# Side-chain changes in a nanobody directed at a G39P N-terminal domain protein

The target was the replicative helicase inhibitor G39P N-terminal domain-containing protein from an unclassified Curtobacterium.

Target sequence: MNQTEVAKLLTVASAIDNRTVSDEQVIAWHAALRHLPFEVAQEALVRHFRDSTEYLLPGHISKQAKVIRAEQEREARIRRQIEPPRPITLDRPALEAETAQWTAFYRQHPEQRALDAGRVP

Starting nanobody (VHH), numbered sequentially along the chain: QVQLQESGGGLVQPGGSLRLSCAASGDTSGVISMGWYRQAPGHQRELVAVKFSNGLILYTESVKGRFTISRDNARKMVYLQMNSLKPEDTAVYYCNAEVFGGLSSPNLFYDYWGQGTQVTVSS

Predicted structure:
Amino acid sequence: MNQTEVAKLLTVASAIDNRTVSDEQVIAWHAALRHLPFEVAQEALVRHFRDSTEYLLPGHISKQAKVIRAEQEREARIRRQIEPPRPITLDRPALEAETAQWTAFYRQHPEQRALDAGRVP
Amino acid sequence: QVQLQESGGGLVQPGGSLRLSCAASGDTSGVISMGWYRQAPGHQRELVAVKFSNGLILYTESVKGRFTISRDNARKMVYLQMNSLKPEDTAVYYCNAEVFGGLSSPNLFYDYWGQGTQVTVSS
Repeated sequence: MNQTEVAKLLTVASAIDNRTVSDEQVIAWHAALRHLPFEVAQEALVRHFRDSTEYLLPGHISKQAKVIRAEQEREARIRRQIEPPRPITLDRPALEAETAQWTAFYRQHPEQRALDAGRVP
Repeated sequence: QVQLQESGGGLVQPGGSLRLSCAASGDTSGVISMGWYRQAPGHQRELVAVKFSNGLILYTESVKGRFTISRDNARKMVYLQMNSLKPEDTAVYYCNAEVFGGLSSPNLFYDYWGQGTQVTVSS
């Protein structure tokens, strides 16, 4: 997440809670949140303002981001249980062979590659 | 919907100045920022300057001290004063407006773009 994206989130916050936003706040919030995808930080901000009366701080975004990431991981795990099981890889050569197998599959089935790539975030 | 129209591009010598203008029309309620991006051939579009509705201003590092963004709220205009122009500033300059869609909207933010205005700095 870049400084412009942080500034967008802070501008939404200022429209709700009337806070003043400065360059220093953008720098500090960016340092705290730069590792987060903007889409995750947006969802975290929405959840905070829907569900909480607390004054928004970077820690609220970080906490909600952990919840959102855990939900995404749980959904991915459930989808893996519905899809055919993939071979368990024991070492790097076996992993590379599996990757090559999937590359060959998608080369023969470009429509399925497009469908699989369309999922997420 | 927001419609954006740029003007003020052109050809200028190094060290010269230009002022870009952007007129906004349509439903401008919910606009949280207006700004300028640029794109040179073979490059991705990059931020130049943005002014947020809370008064915050951001510039890309290469234009700090040379470019100034300003806004006339009564006329719904955004300006970019470009001083000490360099050949590296040659690009198509795009006006951008960003609208807050609301907490219940499918997207939190919506981007609107002008058609672009060419700025050429050559010796």

Every structure and binding outcome described here was predicted by computation rather than measured.

## Step 1: Phe52→Tyr + Asn54→Ser

The paired CDR2 change Phe52→Tyr + Asn54→Ser was predicted to be deleterious relative to the starting design, which remained the template, the best design so far on which each variant was built. Tyr52 kept the contacts of phenylalanine with Ala7, Lys8 and Thr11 on the target's first helix and added a hydrogen bond to the backbone of Thr4. Ser54 still touched target Val21 and hydrogen-bonded to Thr11, but lacked the bond that asparagine had made to Ser14. Elsewhere, binder Phe109 lost contact with target Leu9. The penalty could not be assigned to either change alone.

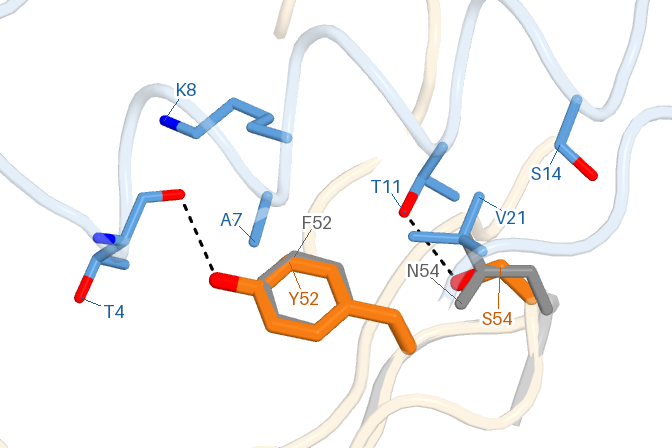
Phe52→Tyr + Asn54→Ser, with the old binder laid onto the new pose, showing old side chains in gray, new ones in orange and target Thr4, Ala7, Lys8, Thr11, Ser14 and Val21 in blue. Here and below, any dashes link polar atoms that lie close in one sampled model; the description keeps to bonds found in a majority of the models.

## Step 2: Phe109→Leu

Computed binding went down sharply with Phe109→Leu in CDR3, and the template was kept. The phenyl ring had bridged two helical parts of the target, touching Lys8, Leu9 and Val12 on one and Phe38 and Gln42 on the other. Leucine reached only Lys8 and Phe38. Binder Leu108 gained a contact with target Val12, while binder Leu56 lost one with target Val26. Hydrophobicity alone was apparently insufficient at a site that could accommodate a broad aromatic ring.

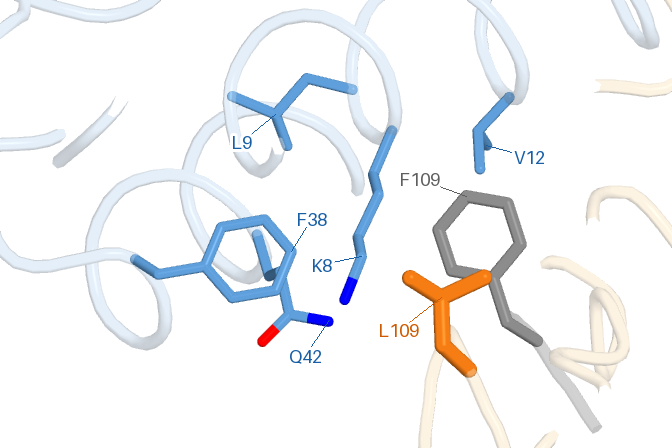
Phe109→Leu among target Lys8, Leu9, Val12, Phe38 and Gln42.

## Step 3: Glu98→Asp

Glu98→Asp in CDR3 was favored by the calculation and entered the template. Glutamate had both lain against target Lys8 and formed a salt bridge with it, whereas aspartate kept just the salt bridge. Being one methylene shorter, aspartate may have paired with the lysine at a smaller cost in flexibility, although the contacts alone did not explain the gain.

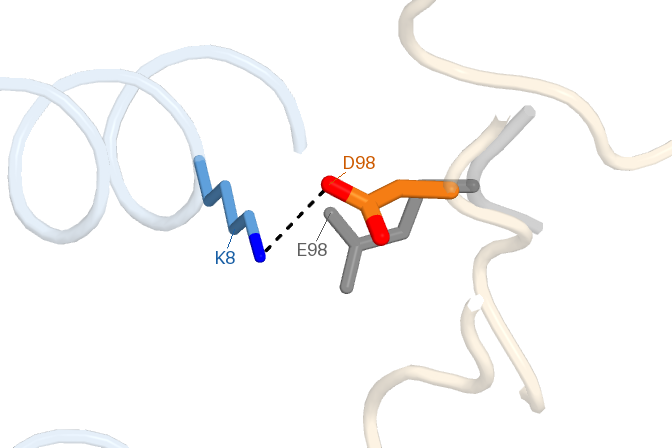
Glu98→Asp beside target Lys8.

## Step 4: Asn54→Val

The CDR2 change Asn54→Val was expected to enhance affinity and was carried forward alongside Asp98. Valine gave up the hydrogen bonds to target Thr11 and Ser14 and rested against Thr11 and the loop residue Val21. Binder Phe52 also ceased to touch target Thr11. Surface hydrogen bonds compete with water and often contribute little, so covering the methyl groups of this threonine and valine with a nonpolar side chain was plausibly worth more.

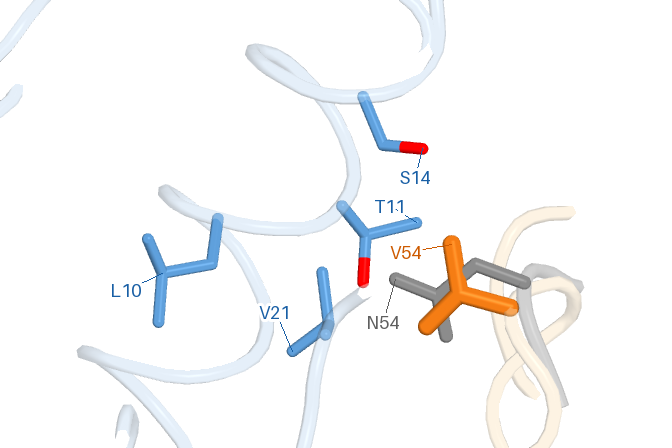
Asn54→Val near target Leu10, Thr11, Ser14 and Val21.

## Step 5: Phe109→Gln

Phe109→Gln was predicted to be strongly deleterious and was discarded. Glutamine formed a hydrogen bond to target Gln42 but reproduced none of the ring's packing, including that against Lys8, Val12 and Phe38. The nanobody shifted, and its Leu103 came to touch target Phe49. Together with the leucine variant, this suggested that position 109 needed a large nonpolar surface.

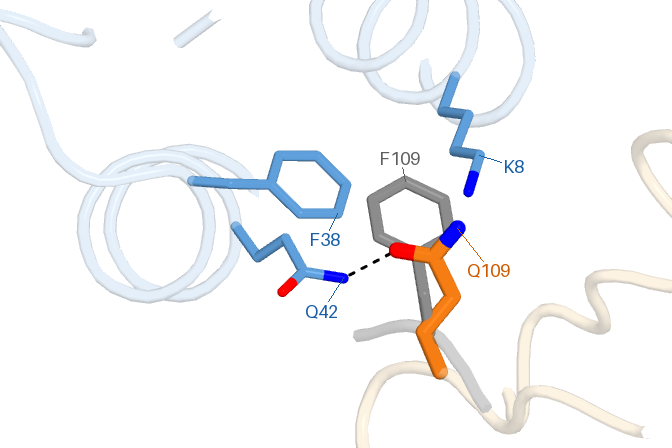
Phe109→Gln with target Lys8, Phe38 and Gln42, the old binder superimposed on the new pose.

## Step 6: Leu103→Val

The calculation strongly disfavored Leu103→Val in CDR3, so leucine stayed. Leucine had spanned target Ile16 and Val46, whereas valine touched only Val46. A new contact between binder Phe52 and target Thr4 did not compensate. Valine is shorter and branches closer to the backbone, and it probably could not reach across this hydrophobic patch.

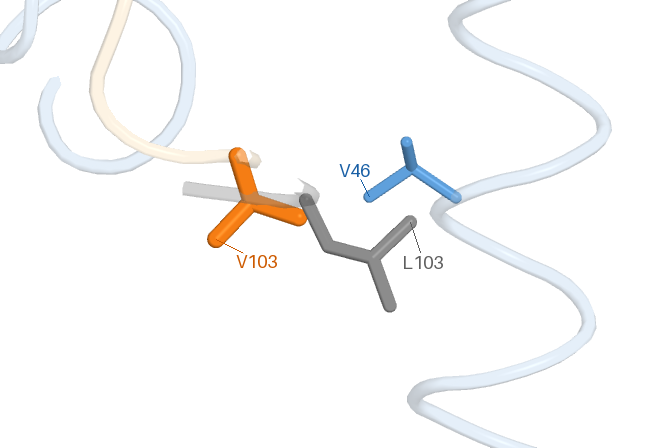
Leu103→Val beside target Val46, the old binder laid onto the new pose.

## Step 7: Leu108→Asp

Leu108→Asp, also in CDR3, was expected to reduce affinity and was not retained. Leucine had lain against target Gln42 and Val46, but aspartate found no stable partner. The binding pose moved, bringing binder Ile32, Leu103 and Pro106 against target Val12, Phe49 and Glu43, respectively, while binder Phe109 lost target Lys8 and Phe38. A carboxylate is costly to strip of water, which likely made it a poor match for the surface around Val46.

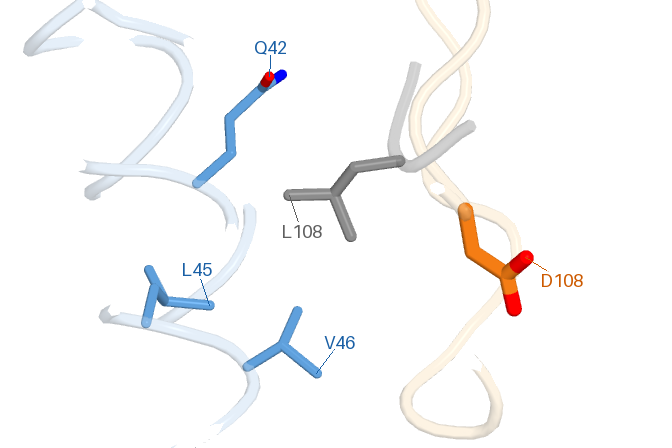
Leu108→Asp with target Gln42, Leu45 and Val46.

## Step 8: Phe52→Ser

With Phe52→Ser, computed binding fell steeply, and the template stood. The CDR2 ring had covered target Ala7 and Lys8. The serine variant could not be placed reliably on the target, so its contacts could not be interpreted. Presumably a small hydroxyl side chain could not replace the nonpolar surface that the ring presented to the helix.

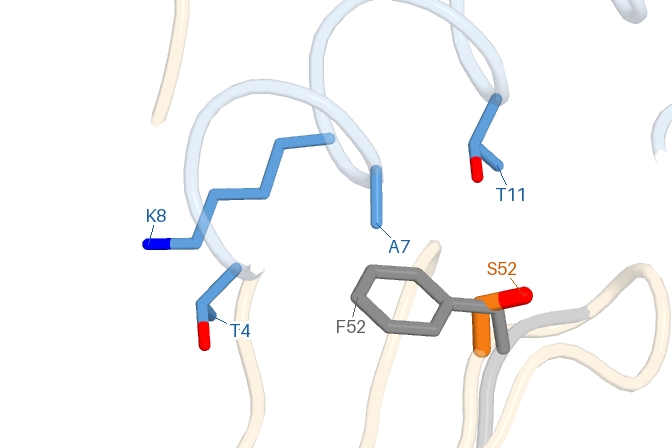
Phe52→Ser with target Thr4, Ala7, Lys8 and Thr11.

## Step 9: Ser53→Arg + Leu108→Met

The combination Ser53→Arg + Leu108→Met was disfavored by the calculation, and neither change was kept. Binder position 53 in CDR2 only grazed target Thr11, whether as serine or arginine. In CDR3, Met108 maintained the contact with target Gln42 but exchanged Val46 for Leu45. Loss of Val46, also seen with aspartate at this position, may have mattered, but a cost from the bulky, charged arginine could not be excluded.

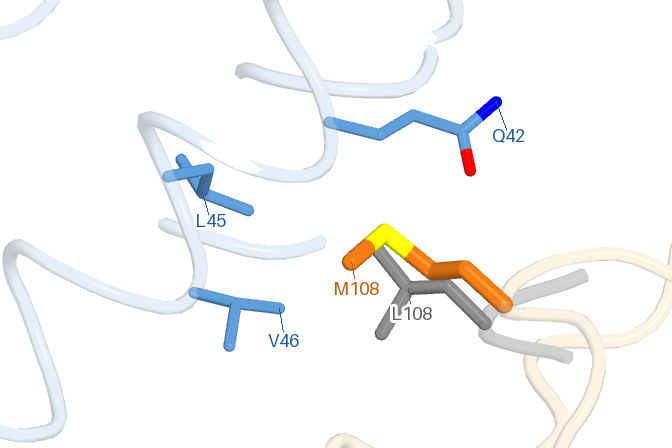
Leu108→Met with target Gln42, Leu45 and Val46, the old binder superimposed on the new pose.

## Step 10: Leu103→Phe

Leu103→Phe was predicted to be neutral, leaving the template unchanged. The ring preserved the contacts with target Ile16 and Val46 and extended to Val12 and Phe49. The patch thus had room for a larger hydrophobic group, yet broader contact brought no clear advantage, perhaps because leucine already buried the most useful surface.

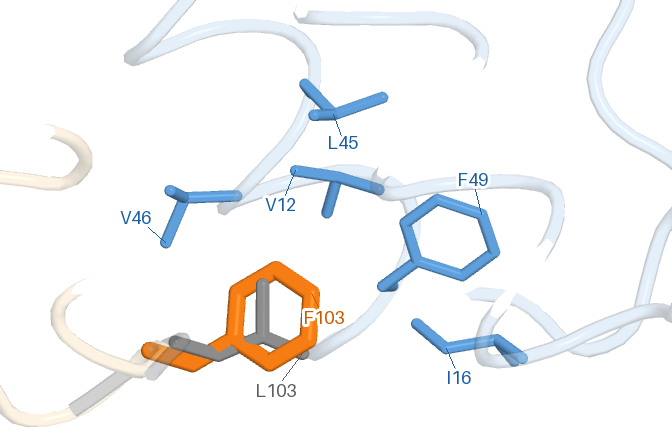
Leu103→Phe among target Val12, Ile16, Leu45, Val46 and Phe49.

## Step 11: Leu103→Met

Computed binding stayed about level with Leu103→Met, and leucine was again retained. Methionine kept target Val46, lost Ile16 and reached Leu45 and Phe49, while binder Leu56 gained a contact with target Ser22. Ile16 therefore seemed dispensable when other nonpolar contacts replaced it. The valine, phenylalanine and methionine variants together pointed to a need for hydrophobic reach more than for one shape.

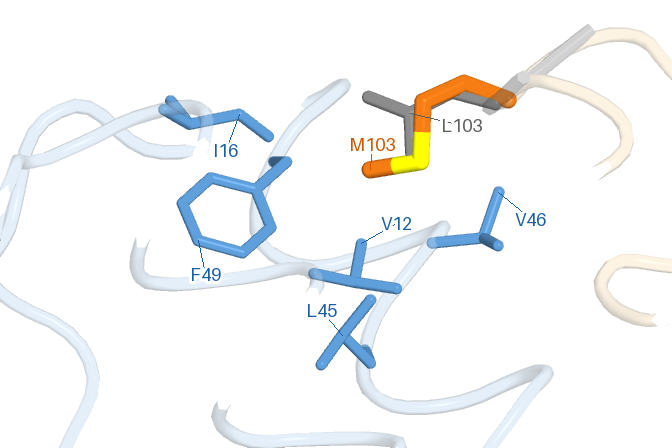
Leu103→Met among target Val12, Ile16, Leu45, Val46 and Phe49.

## Step 12: Phe100→Leu

The CDR3 change Phe100→Leu was expected to reduce affinity and was set aside. Both side chains touched target Val12, but in the variant binder Leu103 lost its contact with target Ile16. The ring may have covered Val12 more fully, or helped to position the neighboring part of the loop.

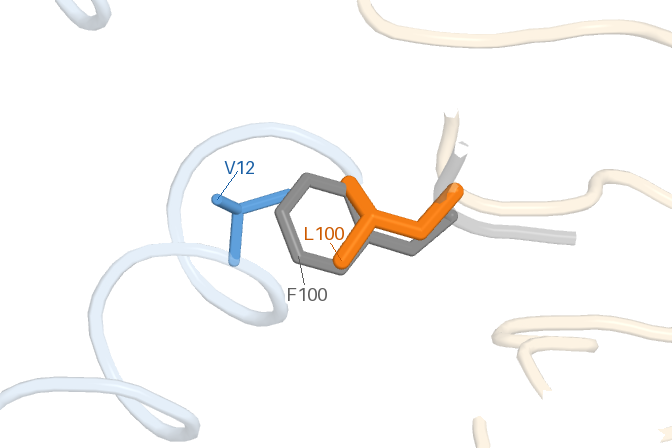
Phe100→Leu beside target Val12.

## Step 13: Phe52→Asp

Phe52→Asp was predicted to be highly deleterious and was not adopted. As with serine, removing the ring that lay over target Ala7 and Lys8 left no dependable model of the complex. Although aspartate could in principle pair with the lysine, the result suggested that this position relied on nonpolar contact with the alanine methyl and the lysine's aliphatic stem.

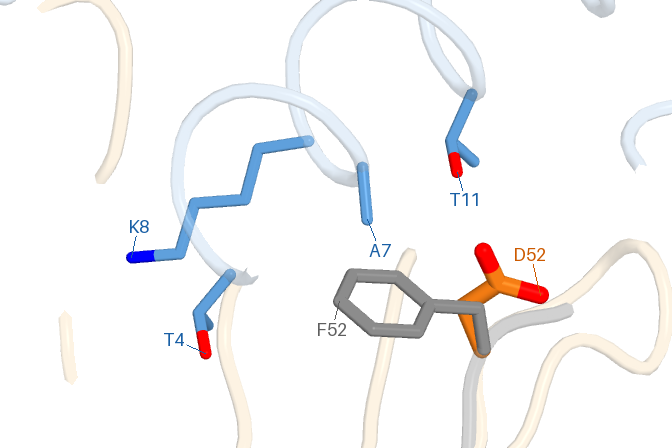
Phe52→Asp with target Thr4, Ala7, Lys8 and Thr11, the variant laid onto the earlier design's pose.

## Step 14: Leu56→Asn

Leu56→Asn in CDR2 lowered computed binding greatly, and the template was kept. Leucine had rested against target Asp23 and Val26, whereas asparagine offered only a hydrogen bond to Asp23. Binder Phe52 and Leu58 gained contacts with target Thr4 and Gln3, respectively, without making up the loss. Since leucine and asparagine are similar in size, polarity was the likely cause.

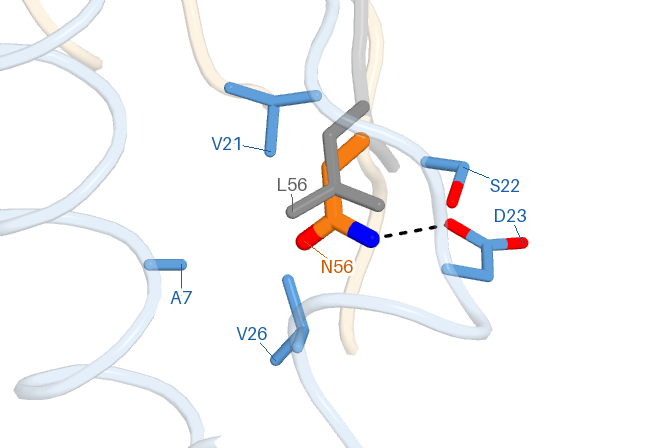
Leu56→Asn near target Ala7, Val21, Ser22, Asp23 and Val26.

## Step 15: Leu56→Ile + Leu58→Phe

The CDR2 pair Leu56→Ile + Leu58→Phe was predicted to be beneficial, and both changes joined the template. Ile56 retained target Asp23 and Val26 and added the loop residues Val21 and Ser22. Where Leu58 had touched only target Thr4, Phe58 covered Gln3, Thr4 and Ala7 at the start of the first helix. Both positions stayed hydrophobic while widening their footprint, which plausibly explained the gain, but their separate contributions were unresolved.

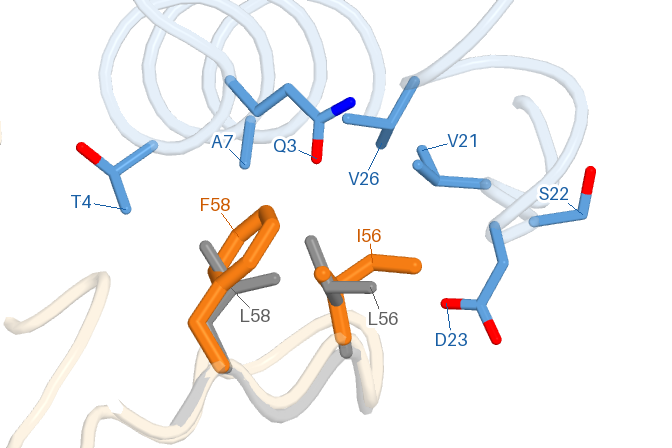
Leu56→Ile + Leu58→Phe with target Gln3, Thr4, Ala7, Val21, Ser22, Asp23 and Val26, the old binder laid onto the new pose.

## Step 16: Phe52→Leu

The calculation disfavored Phe52→Leu, and phenylalanine remained. Leucine touched the same target residues, Ala7 and Lys8, but the nanobody settled differently: its Leu103 gained target Phe49 and its Leu108 lost target Val46. The penalty was milder than serine or aspartate had incurred on the earlier template, suggesting that hydrophobicity supplied part of what this site needed and the ring's size or shape the rest.

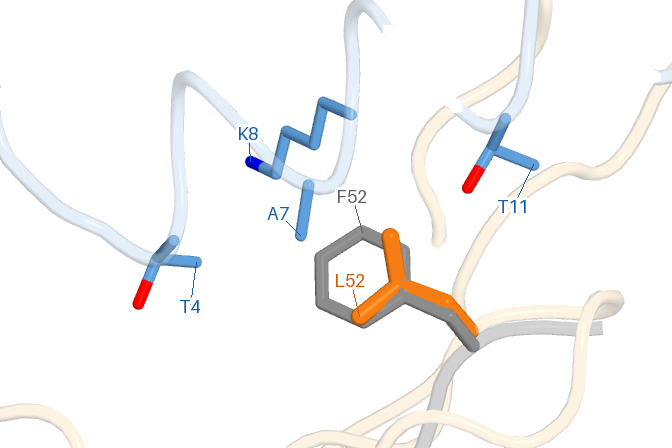
Phe52→Leu with target Thr4, Ala7, Lys8 and Thr11.

## The resulting design

The best design overall carried Glu98→Asp + Asn54→Val + Leu56→Ile + Leu58→Phe. It was strongly favored over the starting nanobody by the calculation, and its interface was predicted with confidence.

Final sequence: QVQLQESGGGLVQPGGSLRLSCAASGDTSGVISMGWYRQAPGHQRELVAVKFSVGIIFYTESVKGRFTISRDNARKMVYLQMNSLKPEDTAVYYCNADVFGGLSSPNLFYDYWGQGTQVTVSS

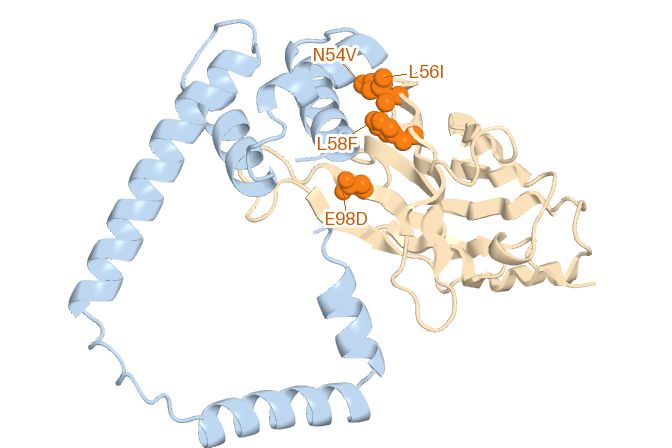
The whole final complex, with the target in pale blue, the binder in pale orange and the side chains that differ from the start as orange spheres.

## What the target wants from a binder

The predictions favored a largely hydrophobic interface carried by CDR2 and CDR3. Phenylalanine was preferred at binder position 52, over target Ala7 and Lys8; at 100, against target Val12; and at 109, between the target's first helix and its Phe38 and Gln42. Binder position 103, whose backbone hydrogen-bonded to target Arg50, needed a nonpolar side chain longer than valine, with leucine, methionine and phenylalanine about equal. Leucine suited position 108, against target Gln42 and Val46.

Near the target's Val21 loop and the start of its first helix, the calculation favored valine at binder position 54 and, as a pair, isoleucine at 56 and phenylalanine at 58. At binder position 98, aspartate was preferred to glutamate for the salt bridge with target Lys8. The changes to avoid, according to the predictions, were shrinking the aromatic residues, shortening residue 103, and placing polar or charged side chains at 52, 56, 108 or 109, even where they offered a new hydrogen bond.